# Mutating a minibinder against a Xanthomonadaceae CoA pyrophosphatase

The target was a CoA pyrophosphatase from Xanthomonadaceae, possibly a single domain of the full protein. Its binding site combined a largely hydrophobic surface of beta strands with several neighboring loops.

Target sequence: MDAAALADWLRGALHPLDAPPAVAPWNLSDLTGLVQPRAPHPAAVLVGVIPRAAGAGVLLTRRTDGLRHHGGQVSFPGGRIEPDDPSPAAAALREAREEVGLQAAQARMLGYLDPLLTITGFRVLPTVVLVDPGFQPVPEPGEVAEVFEVPLELLMDPAQLDTIELEFGGRARHVFQYRYQPQRIWGATASILYNLRERLAGSNQWRV

The starting binder, 79 residues long: MSEEEFRESVAFIRKLLEEQGPDYIKRFIEGIREAAREHPDERDYYLQLAIILLFMHQGSPKADPDVIDLAIELIKELR

A model of the two together, with the target as the first chain:
């Protein structure tokens, strides 16, 4: 799939840039009773999709965990939305520039996924971008131990994702993790990739 | 588990995860396993505690994959 076709396919599954979704996080029921009751802090992440001859890649980081044992958590570039960010997409790009050196000229913003709540009380709005294949990552060593790609086709394959349904606190709740090795993907990162998969499929039975 | 017990368990697990590192949390999970085997009439309580721990830990920025694996293994044993 060439870069233009990839961008069109992704954009069809996204909220437009000029209309960031204001809805409740799609996973709210998974976390009810687990997150302290207060207004969540706004955050943004960048979902970078890189066109490649062998198939698109998804840009991921492994965080510097301070302990330097077994590596850190795998996540998208991202952080808090600051008051002077003009949009959630701008916040995502600012964080990606700081953490992995992605320049604005190397990123074509496509749109937003659905917002996600984290156990730590953040409302995360992911921005999907098309990344120039010539981008060379420059990890910020205080925050990022490694920058790497995982094939988009692998991440969108239902056979690669464990969806574990658990009942507790009076609710059915969901845990997502990928079987992909050596990079473990779980938590918020796996949940965001699940949301992308469901939106690309044009169906989200889990959300009803 | 009653609504009160759920809230108390969530508060307890939150404090545990805030104060303790992964090695202690792994031992805590093994403690739950042993307690559930010794007290099968309280199996549902220990199952709920393990599930709360999994959800709160795996969503944390400091999540440890060995803790996640042990919690999932315990949940599968107790279900």
């Amino acid at each position: 799939m060439d870069a233009a076709a990839l961008a069109d396919w992704l954009r069809g599954a996204l909220h437009p840039l000029d209309a960031p979704p204001a809805v409740a996080p799609w996973n709210l029921s998974d976390l009810t009773g687990l997150v302290q009751p207060r207004a969540p802090h706004p955050a943004a992440v960048l979902v970078g999709v890189i066109p490649r001859a062998a198939g698109a890649g998804v840009l991921l980081t492994r965080r510097t965990d301070g302990l330097r044992h077994h590596g850190g958590q795998v996540s998208f570039p991202g952080g808090r939305i600051e008051p002077d960010d003009p949009s959630p997409a701008a916040a995502a790009l600012r964080e990606a520039r700081e953490e992995v050196g992605l320049q604005a000229a190397q990123a074509r913003m496509l749109g937003y996924l659905d917002p996600l709540l984290t156990i730590t009380g953040f409302r995360v709005l992911p921005t999907v971008v098309l990344v120039d294949p010539g981008f060379q990552p420059v990890p910020e060593p205080g925050e990022v131990a490694e920058v790497f790609e995982v094939p988009l086709e692998l991440l969108m394959d239902p056979a690669q994702l464990d969806t574990i349904e658990l009942e507790f606190g009076g609710r059915a709740r969901h845990v997502f993790q990928y079987r992909y090795q050596p990079q473990r993907i779980w938590g918020a990162t796996a949940s965001i990739l699940y949301n992308l998969r469901e939106r690309l499929a044009g169906s989200n039975q889990w959300r009803v | 588990m009653s609504e009160e017990e759920f809230r108390e368990s969530v508060a307890f697990i939150r404090k545990l995860l805030e104060e303790q590192g992964p090695d202690y949390i792994k031992r805590f999970i093994e403690g739950i396993r042993e307690a559930a085997r010794e007290h099968p009439d309280e199996r549902d309580y220990y199952l709920q505690l393990a599930i709360i721990l999994l959800f709160m830990h795996q969503g944390s920025p400091k999540a440890d994959p060995d803790v996640i694996d042990l919690a999932i293994e315990l949940i599968k044993e107790l279900r």

At the outset, the binder's third helix lay against target strand residues Leu166, Phe168 and Val175, while its first helix reached the target's Leu34 and Phe168. The loop after the third helix met target Gln73 and Thr120, and the fourth helix met target Arg184 and Trp186.

All structures here were modeled, so every effect on binding is a prediction rather than a measurement. Each step mutated the working design, meaning the best binder so far, and was judged against it.

## Step 1: I51L

Binder Ile51, in the third helix, rested against target Leu166 and Phe168. Replacing it with leucine was expected to help, and I51L entered the working design.

Leu51 kept both partners, but contacts shifted around it. Binder Phe55 gained target Asp30 and Leu31, and binder Gln58 gained target Val175, while a few contacts disappeared, including a hydrogen bond from binder Gln48. Leucine branches farther from the backbone than isoleucine and suits helices better, which may have let this one settle more comfortably.

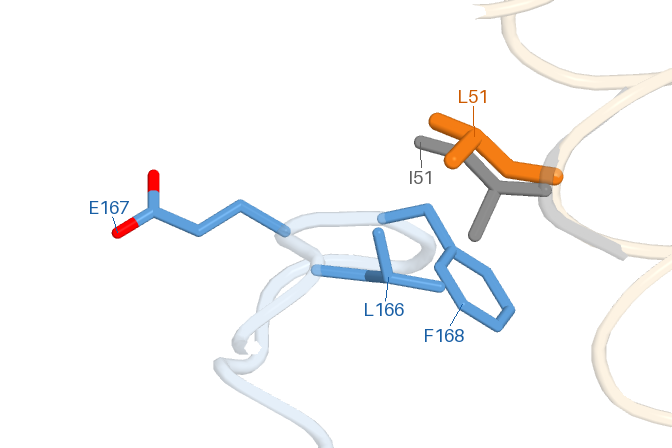
I51L beside target Leu166, Glu167 and Phe168, with the old side chain gray, the new one orange and the target's residues blue. In every panel, a dashed line is a polar contact in that particular model; the description keeps to bonds found in a majority of the models.

## Step 2: L51F + P61V

Binder Leu51, against target Leu166 and Phe168, became phenylalanine, and loop residue Pro61, against target Thr120, became valine. The pair was expected to hurt and was dropped.

Phe51 additionally reached target Ile164, Arg173 and Val175, but binder Phe55 lost target Phe168, and Val61 had no stable partner. The new ring may have crowded its neighbor, or the loop may have missed proline's rigidity.

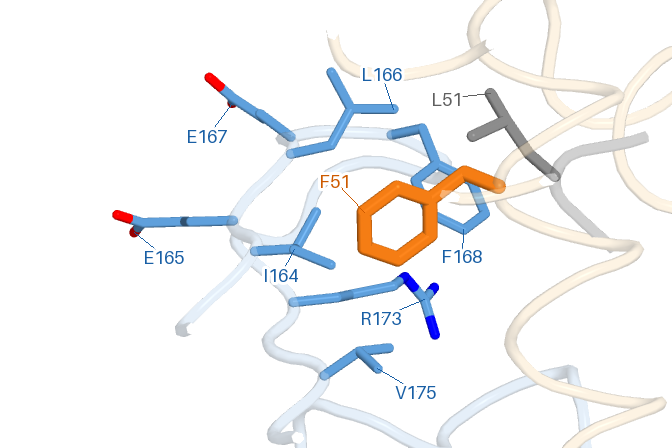
L51F among target Ile164, Leu166, Phe168, Arg173 and Val175.

## Step 3: R79M

The binder's terminal Arg79 only grazed target Glu165 and Leu166. Methionine there was expected to hurt, so arginine stayed.

Met79 did settle against target Leu166. That contact perhaps failed to repay the loss of a positive charge near the target's acidic Glu165.

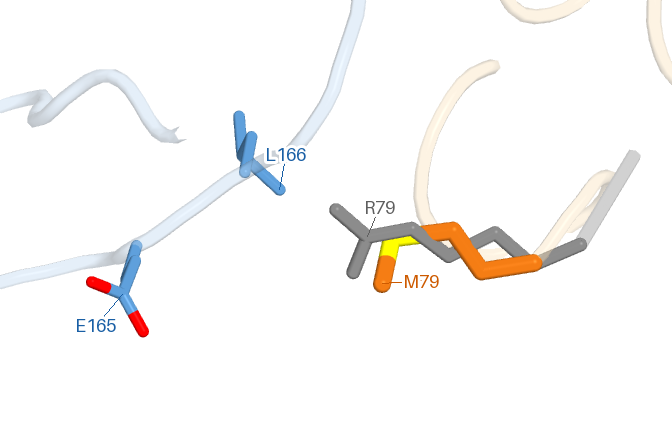
R79M next to target Glu165 and Leu166.

## Step 4: F55Y + S60M

Binder Phe55, in the third helix, touched target Asp30, Leu31, Leu34, Phe168, Arg173 and Val175, while loop residue Ser60 made a backbone hydrogen bond to target Gln73. Changing them to tyrosine and methionine was expected to help, and both mutations were carried forward.

Tyr55 held all the ring's contacts and added target Leu166, whereas Met60 merely brushed target Gln73, Ile119 and Thr120. Broader coverage by the ring is one possible reason, though the two effects could not be separated.

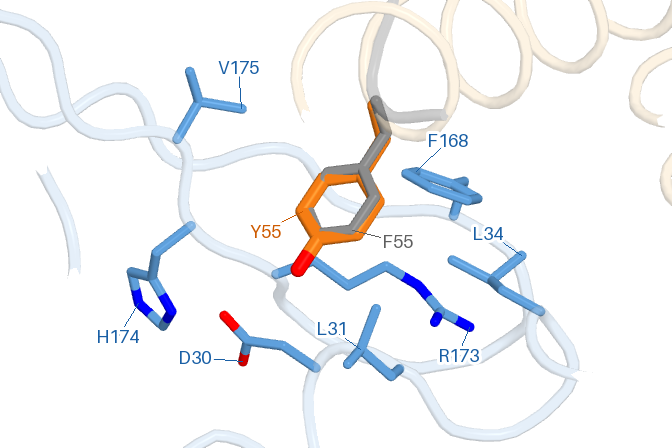
F55Y surrounded by target Asp30, Leu31, Leu34, Phe168, Arg173 and Val175.

## Step 5: Q58H

Near the end of the third helix, binder Gln58 leaned on target Val175. A change to histidine was expected to hurt and was not kept.

His58 touched the same valine, so the contacts did not explain the difference.

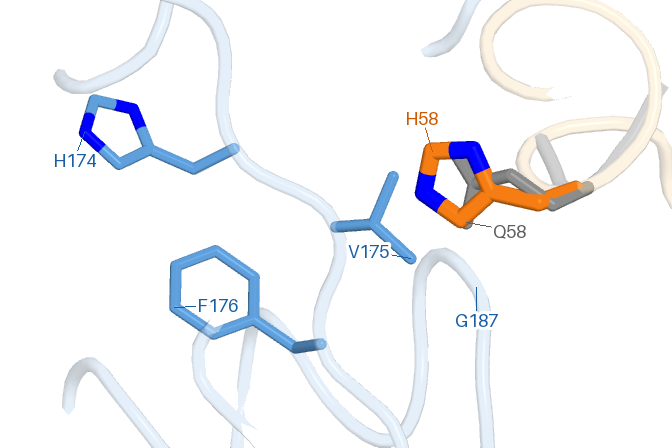
Q58H with target His174, Val175, Phe176 and Gly187.

## Step 6: L51I

Binder Leu51, still against target Leu166 and Phe168, went back to isoleucine, now with Tyr55 one helical turn away. The reversal was expected to hurt badly, and leucine remained.

Ile51 had the same partners. Binder Gln48 and Tyr55 even gained hydrogen bonds to the target backbone, at Glu167 and His174, but binder Gln58 lost target Val175. Together with step 1, this suggested that branching close to the backbone seated the helix less well, despite the extra bonds.

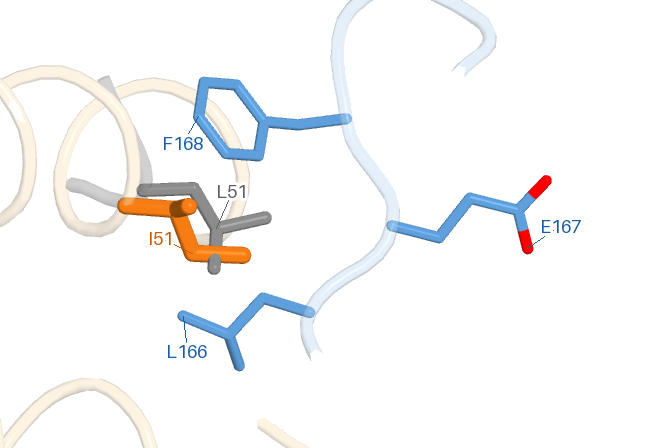
L51I against target Leu166, Glu167 and Phe168.

## Step 7: R14F + Y55K

Arg14, in the binder's first helix, hydrogen-bonded to the backbone of target Leu34 and became phenylalanine. Binder Tyr55, which spanned the target from Leu31 and Leu34 to the strands, became lysine. This combination was expected to hurt severely and was discarded.

The variant could not be reliably placed on the target. Phenylalanine's side chain cannot replace arginine's hydrogen bond, and lysine would bring a charge into a mostly hydrophobic patch, so either could have been responsible.

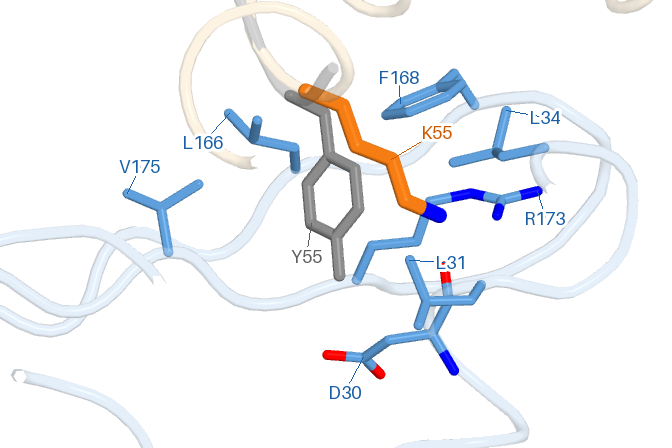
Y55K, laid onto the earlier design's pose, with target Leu31, Leu34, Leu166, Phe168 and Val175.

## Step 8: Q48H + Y55H

Histidine replaced two residues of the binder's third helix: Gln48, which touched target Phe168, and the widely connected Tyr55. Together the mutations were expected to hurt greatly, leaving the working design unchanged.

His48 kept its partner. His55 hydrogen-bonded to the backbone of target His174 but lost target Asp30, Leu31, Leu166 and Arg173. A smaller, more polar ring probably covered the patch poorly, although His48 may have contributed.

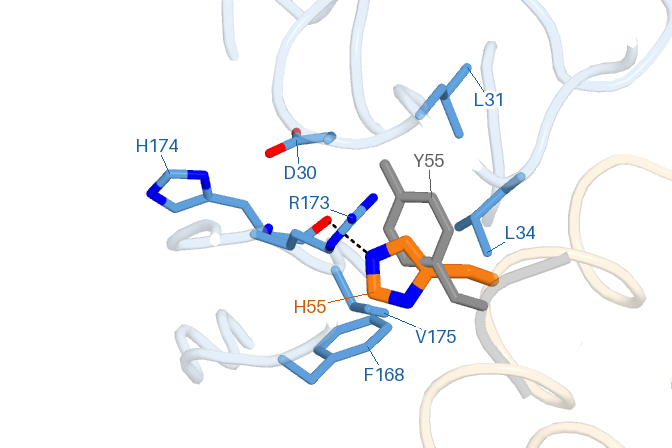
Y55H amid target Asp30, Leu31, Leu34, Phe168, His174 and Val175.

## Step 9: F6H + A63L

Phe6, in the binder's first helix, lay against target Gly33, Phe168 and Gly169, and binder loop residue Ala63 sat on target Trp186. Histidine and leucine in their places were expected to hurt substantially, and neither was adopted.

No dependable bound arrangement emerged. Histidine may have been too polar beside target Phe168, or leucine too bulky beside target Trp186.

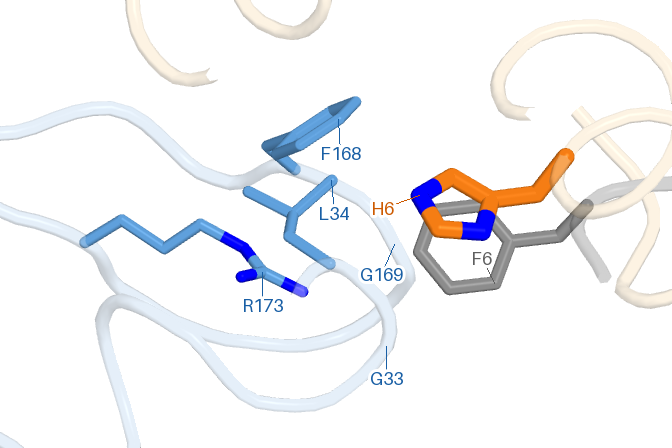
F6H near target Gly33, Leu34, Phe168 and Gly169.

## Step 10: L54V + G59V

In the binder's third helix, Leu54 contacted target Leu166, and Gly59 just skimmed target Ile119. Valine at both positions was expected to hurt a great deal, so the pair was set aside.

The binder's position on the target became uncertain. Valine branches right beside the backbone, and two of them may have strained the helix, while also shortening one side chain and adding bulk where there had been none.

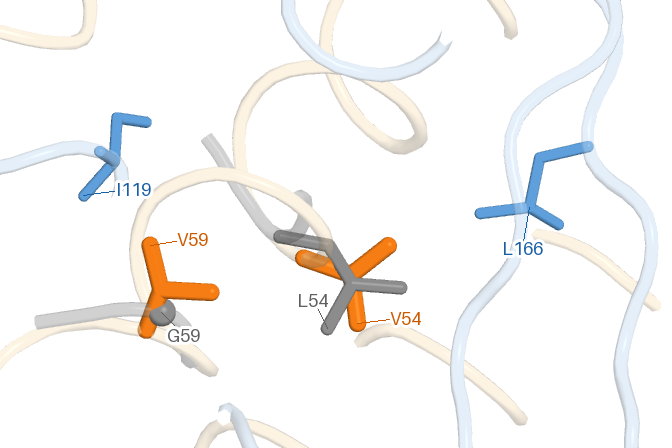
L54V and G59V with target Ile119 and Leu166.

## Step 11: I52M + D69E

Binder Ile52, in the third helix, pressed on target Phe168, and Asp69, in the fourth, formed a salt bridge with target Arg184. Lengthening them to methionine and glutamate was expected to hurt. Both original residues stayed.

Met52 still touched target Phe168, and binder Arg14 gained a hydrogen bond to the backbone of target Ile119, but Glu69 made no lasting contact. The lost salt bridge was a plausible cause, since an ion pair needs suitable geometry as well as opposite charges.

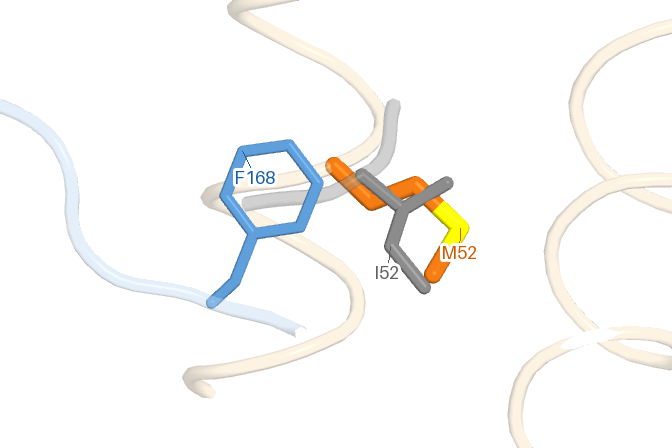
I52M beside target Phe168.

## Step 12: D41E + M60G

Two binder loop residues changed: Asp41, which had no regular target contact, became glutamate, and Met60, at the fringe of target Gln73, Ile119 and Thr120, became glycine. These mutations were expected to help, and both joined the working design.

Gly60 restored the backbone hydrogen bond to target Gln73 that serine had made, and binder Phe6 gained target Leu34. Glycine may have eased the turn out of the helix. Glu41 still had no steady partner, but an indirect contribution could not be excluded.

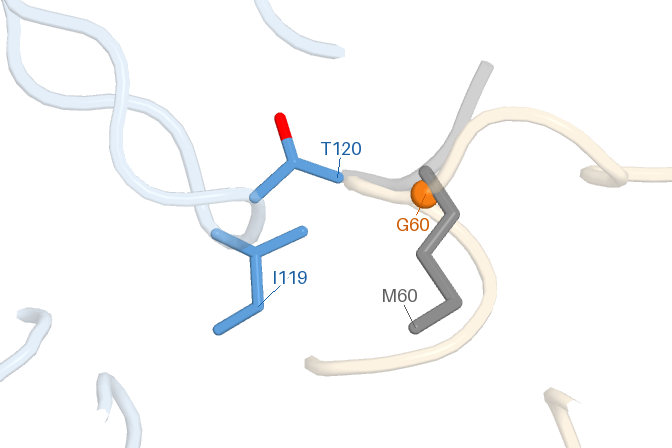
M60G close to target Ile119 and Thr120.

## Step 13: F6I + G59Q

Binder Phe6, now touching target Gly33, Leu34, Phe168 and Gly169, became isoleucine, while binder Gly59, at the edge of target Ile119, became glutamine. The change was expected to hurt heavily and was rejected.

Gln59 made fuller contact with target Ile119, but Ile6 retained only target Gly169. Losing the ring's reach likely mattered, although a side chain at position 59 may have carried its own cost.

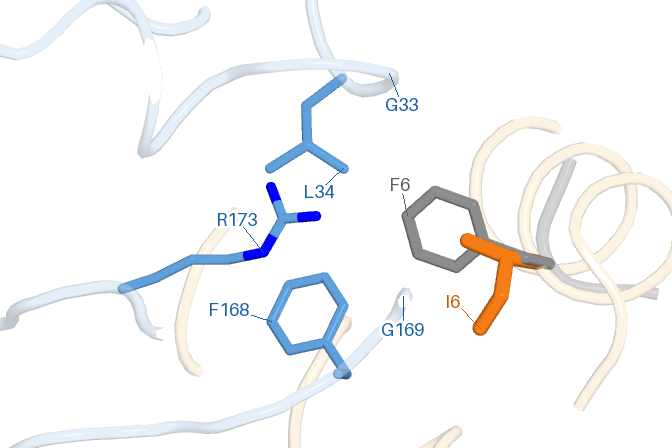
F6I alongside target Gly33, Leu34, Phe168 and Gly169.

## Step 14: Y55V + P61S

Binder Tyr55 covered target Leu31, Leu34, Phe168, Arg173 and Val175 at this point, and binder Pro61 rested on target Thr120. Substituting valine and serine was expected to hurt sharply, so the working design stood.

Val55 reached only target Leu34 and Phe168, and Ser61 hardly met target Gln73. Binder Met56 picked up target Leu34, apparently too little to offset the missing ring and a presumably looser loop.

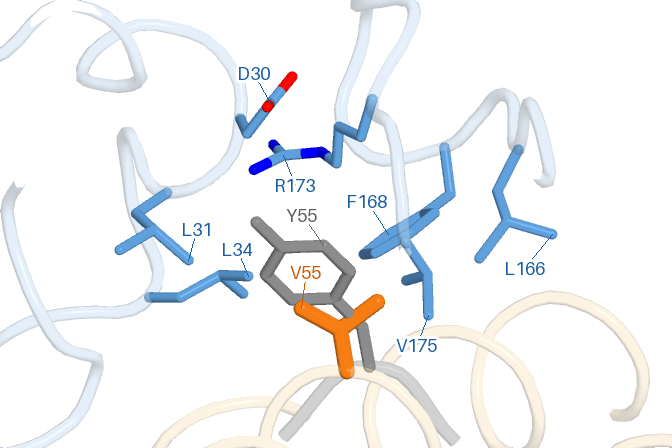
Y55V facing target Leu31, Leu34, Phe168, Arg173 and Val175.

## Step 15: K62G

Lys62, in the binder loop after the third helix, had no persistent contact with the target. Trimming it to glycine was expected to hurt, and lysine was retained.

Gly62 did form a backbone hydrogen bond to target Gln73. The added flexibility may have cost more than the bond returned, because a mobile loop gives up more freedom on binding.

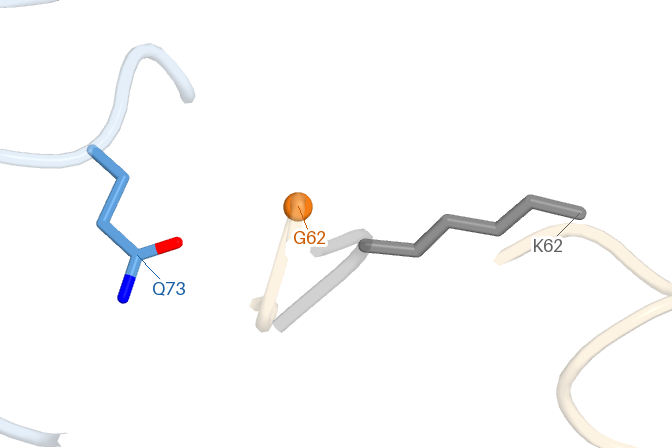
K62G next to target Gln73.

## Step 16: P61E

Binder Pro61, against target Thr120, was changed to glutamate. This single mutation was expected to hurt considerably, and proline kept its place.

Glu61 found no stable partner, and the binder's third helix traded contacts: it gained a few, but its Tyr55 lost target Arg173 and its Gln58 lost target Val175. Proline restricts the backbone, so it probably held the loop in a shape that also positioned the helix.

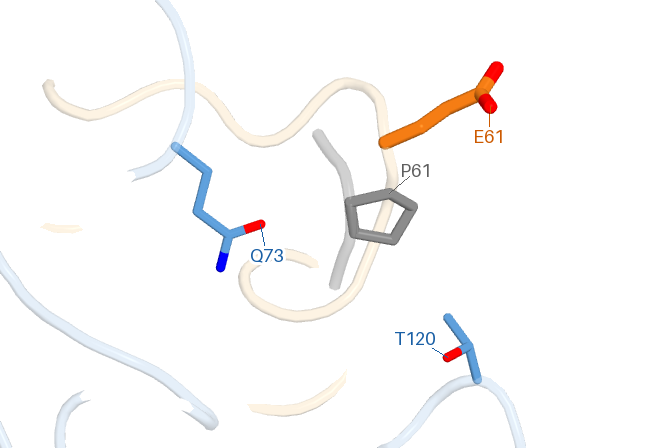
P61E with target Gln73 and Thr120.

## Step 17: L51Q + P65G

Binder Leu51, against target Leu166 and Phe168, became glutamine, and Pro65, in the binder's fourth helix against target Arg184 and Trp186, became glycine. The pair was expected to help and was taken into the working design.

Gln51 preserved leucine's contacts and added a hydrogen bond to the backbone of target Glu167, while the backbone of Gly65 bonded to target Arg184. Binder Ile72 reached target Ile164 and binder Arg79 bonded to the backbone of target Glu165, although binder Pro61 left target Thr120. Glutamine's unbranched stem and polar tip may have suited the strand, and glycine may have let the fourth helix resettle, but neither was tested alone.

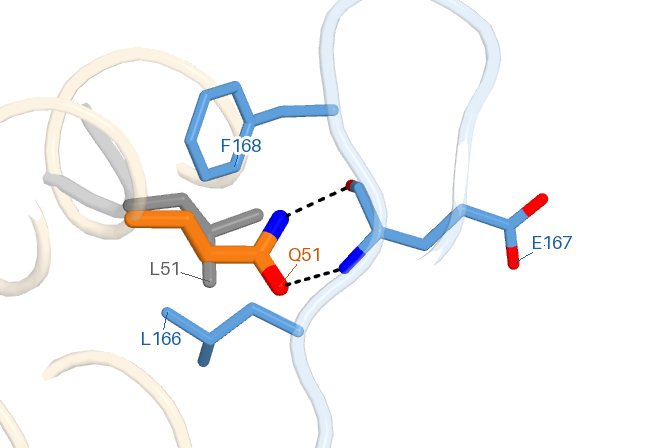
L51Q along target Leu166, Glu167 and Phe168.

## Step 18: P61T + A63L

Binder Pro61 now made a backbone hydrogen bond to target Gln73, and binder Ala63 still sat on target Trp186. Threonine and leucine at these loop positions were expected to hurt and were left out.

Leu63 touched target Gln73 as well as Trp186, but Thr61 held no steady contact. Binder Gln58 and Gly60 also lost their hydrogen bonds to target Gly187 and Gln73, respectively. Removing proline, adding bulk or both likely distorted the loop.

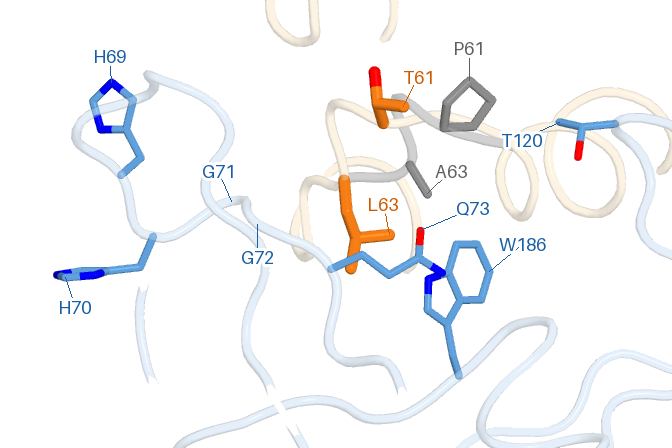
P61T and A63L near target Gln73, Thr120 and Trp186.

## The design with D41E + I51Q + F55Y + S60G + P65G

The best design overall came from step 17. It was predicted to bind far better than the starting binder, and its interface was modeled with confidence.

Final sequence: MSEEEFRESVAFIRKLLEEQGPDYIKRFIEGIREAAREHPEERDYYLQLAQILLYMHQGGPKADGDVIDLAIELIKELR

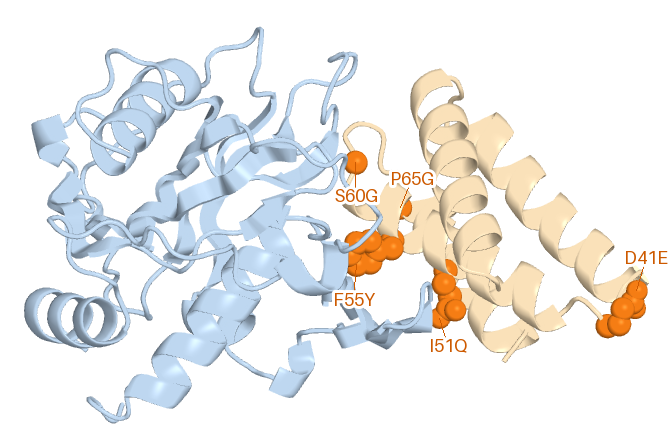
The whole final complex, with the target pale blue, the binder pale orange and the side chains that differ from the start as orange spheres.

## What this target wants from a binder

The predictions favored a large aromatic residue at binder position 55, where tyrosine linked the target's Leu31 and Leu34 to its Leu166, Phe168 and Val175. Binder Phe6 covered target Leu34 and Phe168 as well, with binder Val10, Ile52 and Leu54 filling out the hydrophobic face. Every variant that put a smaller or charged residue in place of either ring was expected to hurt greatly, though each carried a second mutation. At position 51, leucine was preferred to isoleucine, and glutamine, paired with Gly65, was preferred to leucine.

Around that center, the models favored keeping binder Pro61 and Lys62 in the loop, with Gly60 offering its backbone to target Gln73 and a small Ala63 against target Trp186. The favored polar anchors were binder Asp69, paired with target Arg184, and binder Arg14, Gln58 and Arg79, each bonded to the target's backbone.

The predictions argued against replacing Pro61, adding beta-branched residues to the third helix and, less directly, giving Gly59 a side chain. They also cautioned against judging a mutation by its own new contacts, which often came with losses elsewhere along the interface.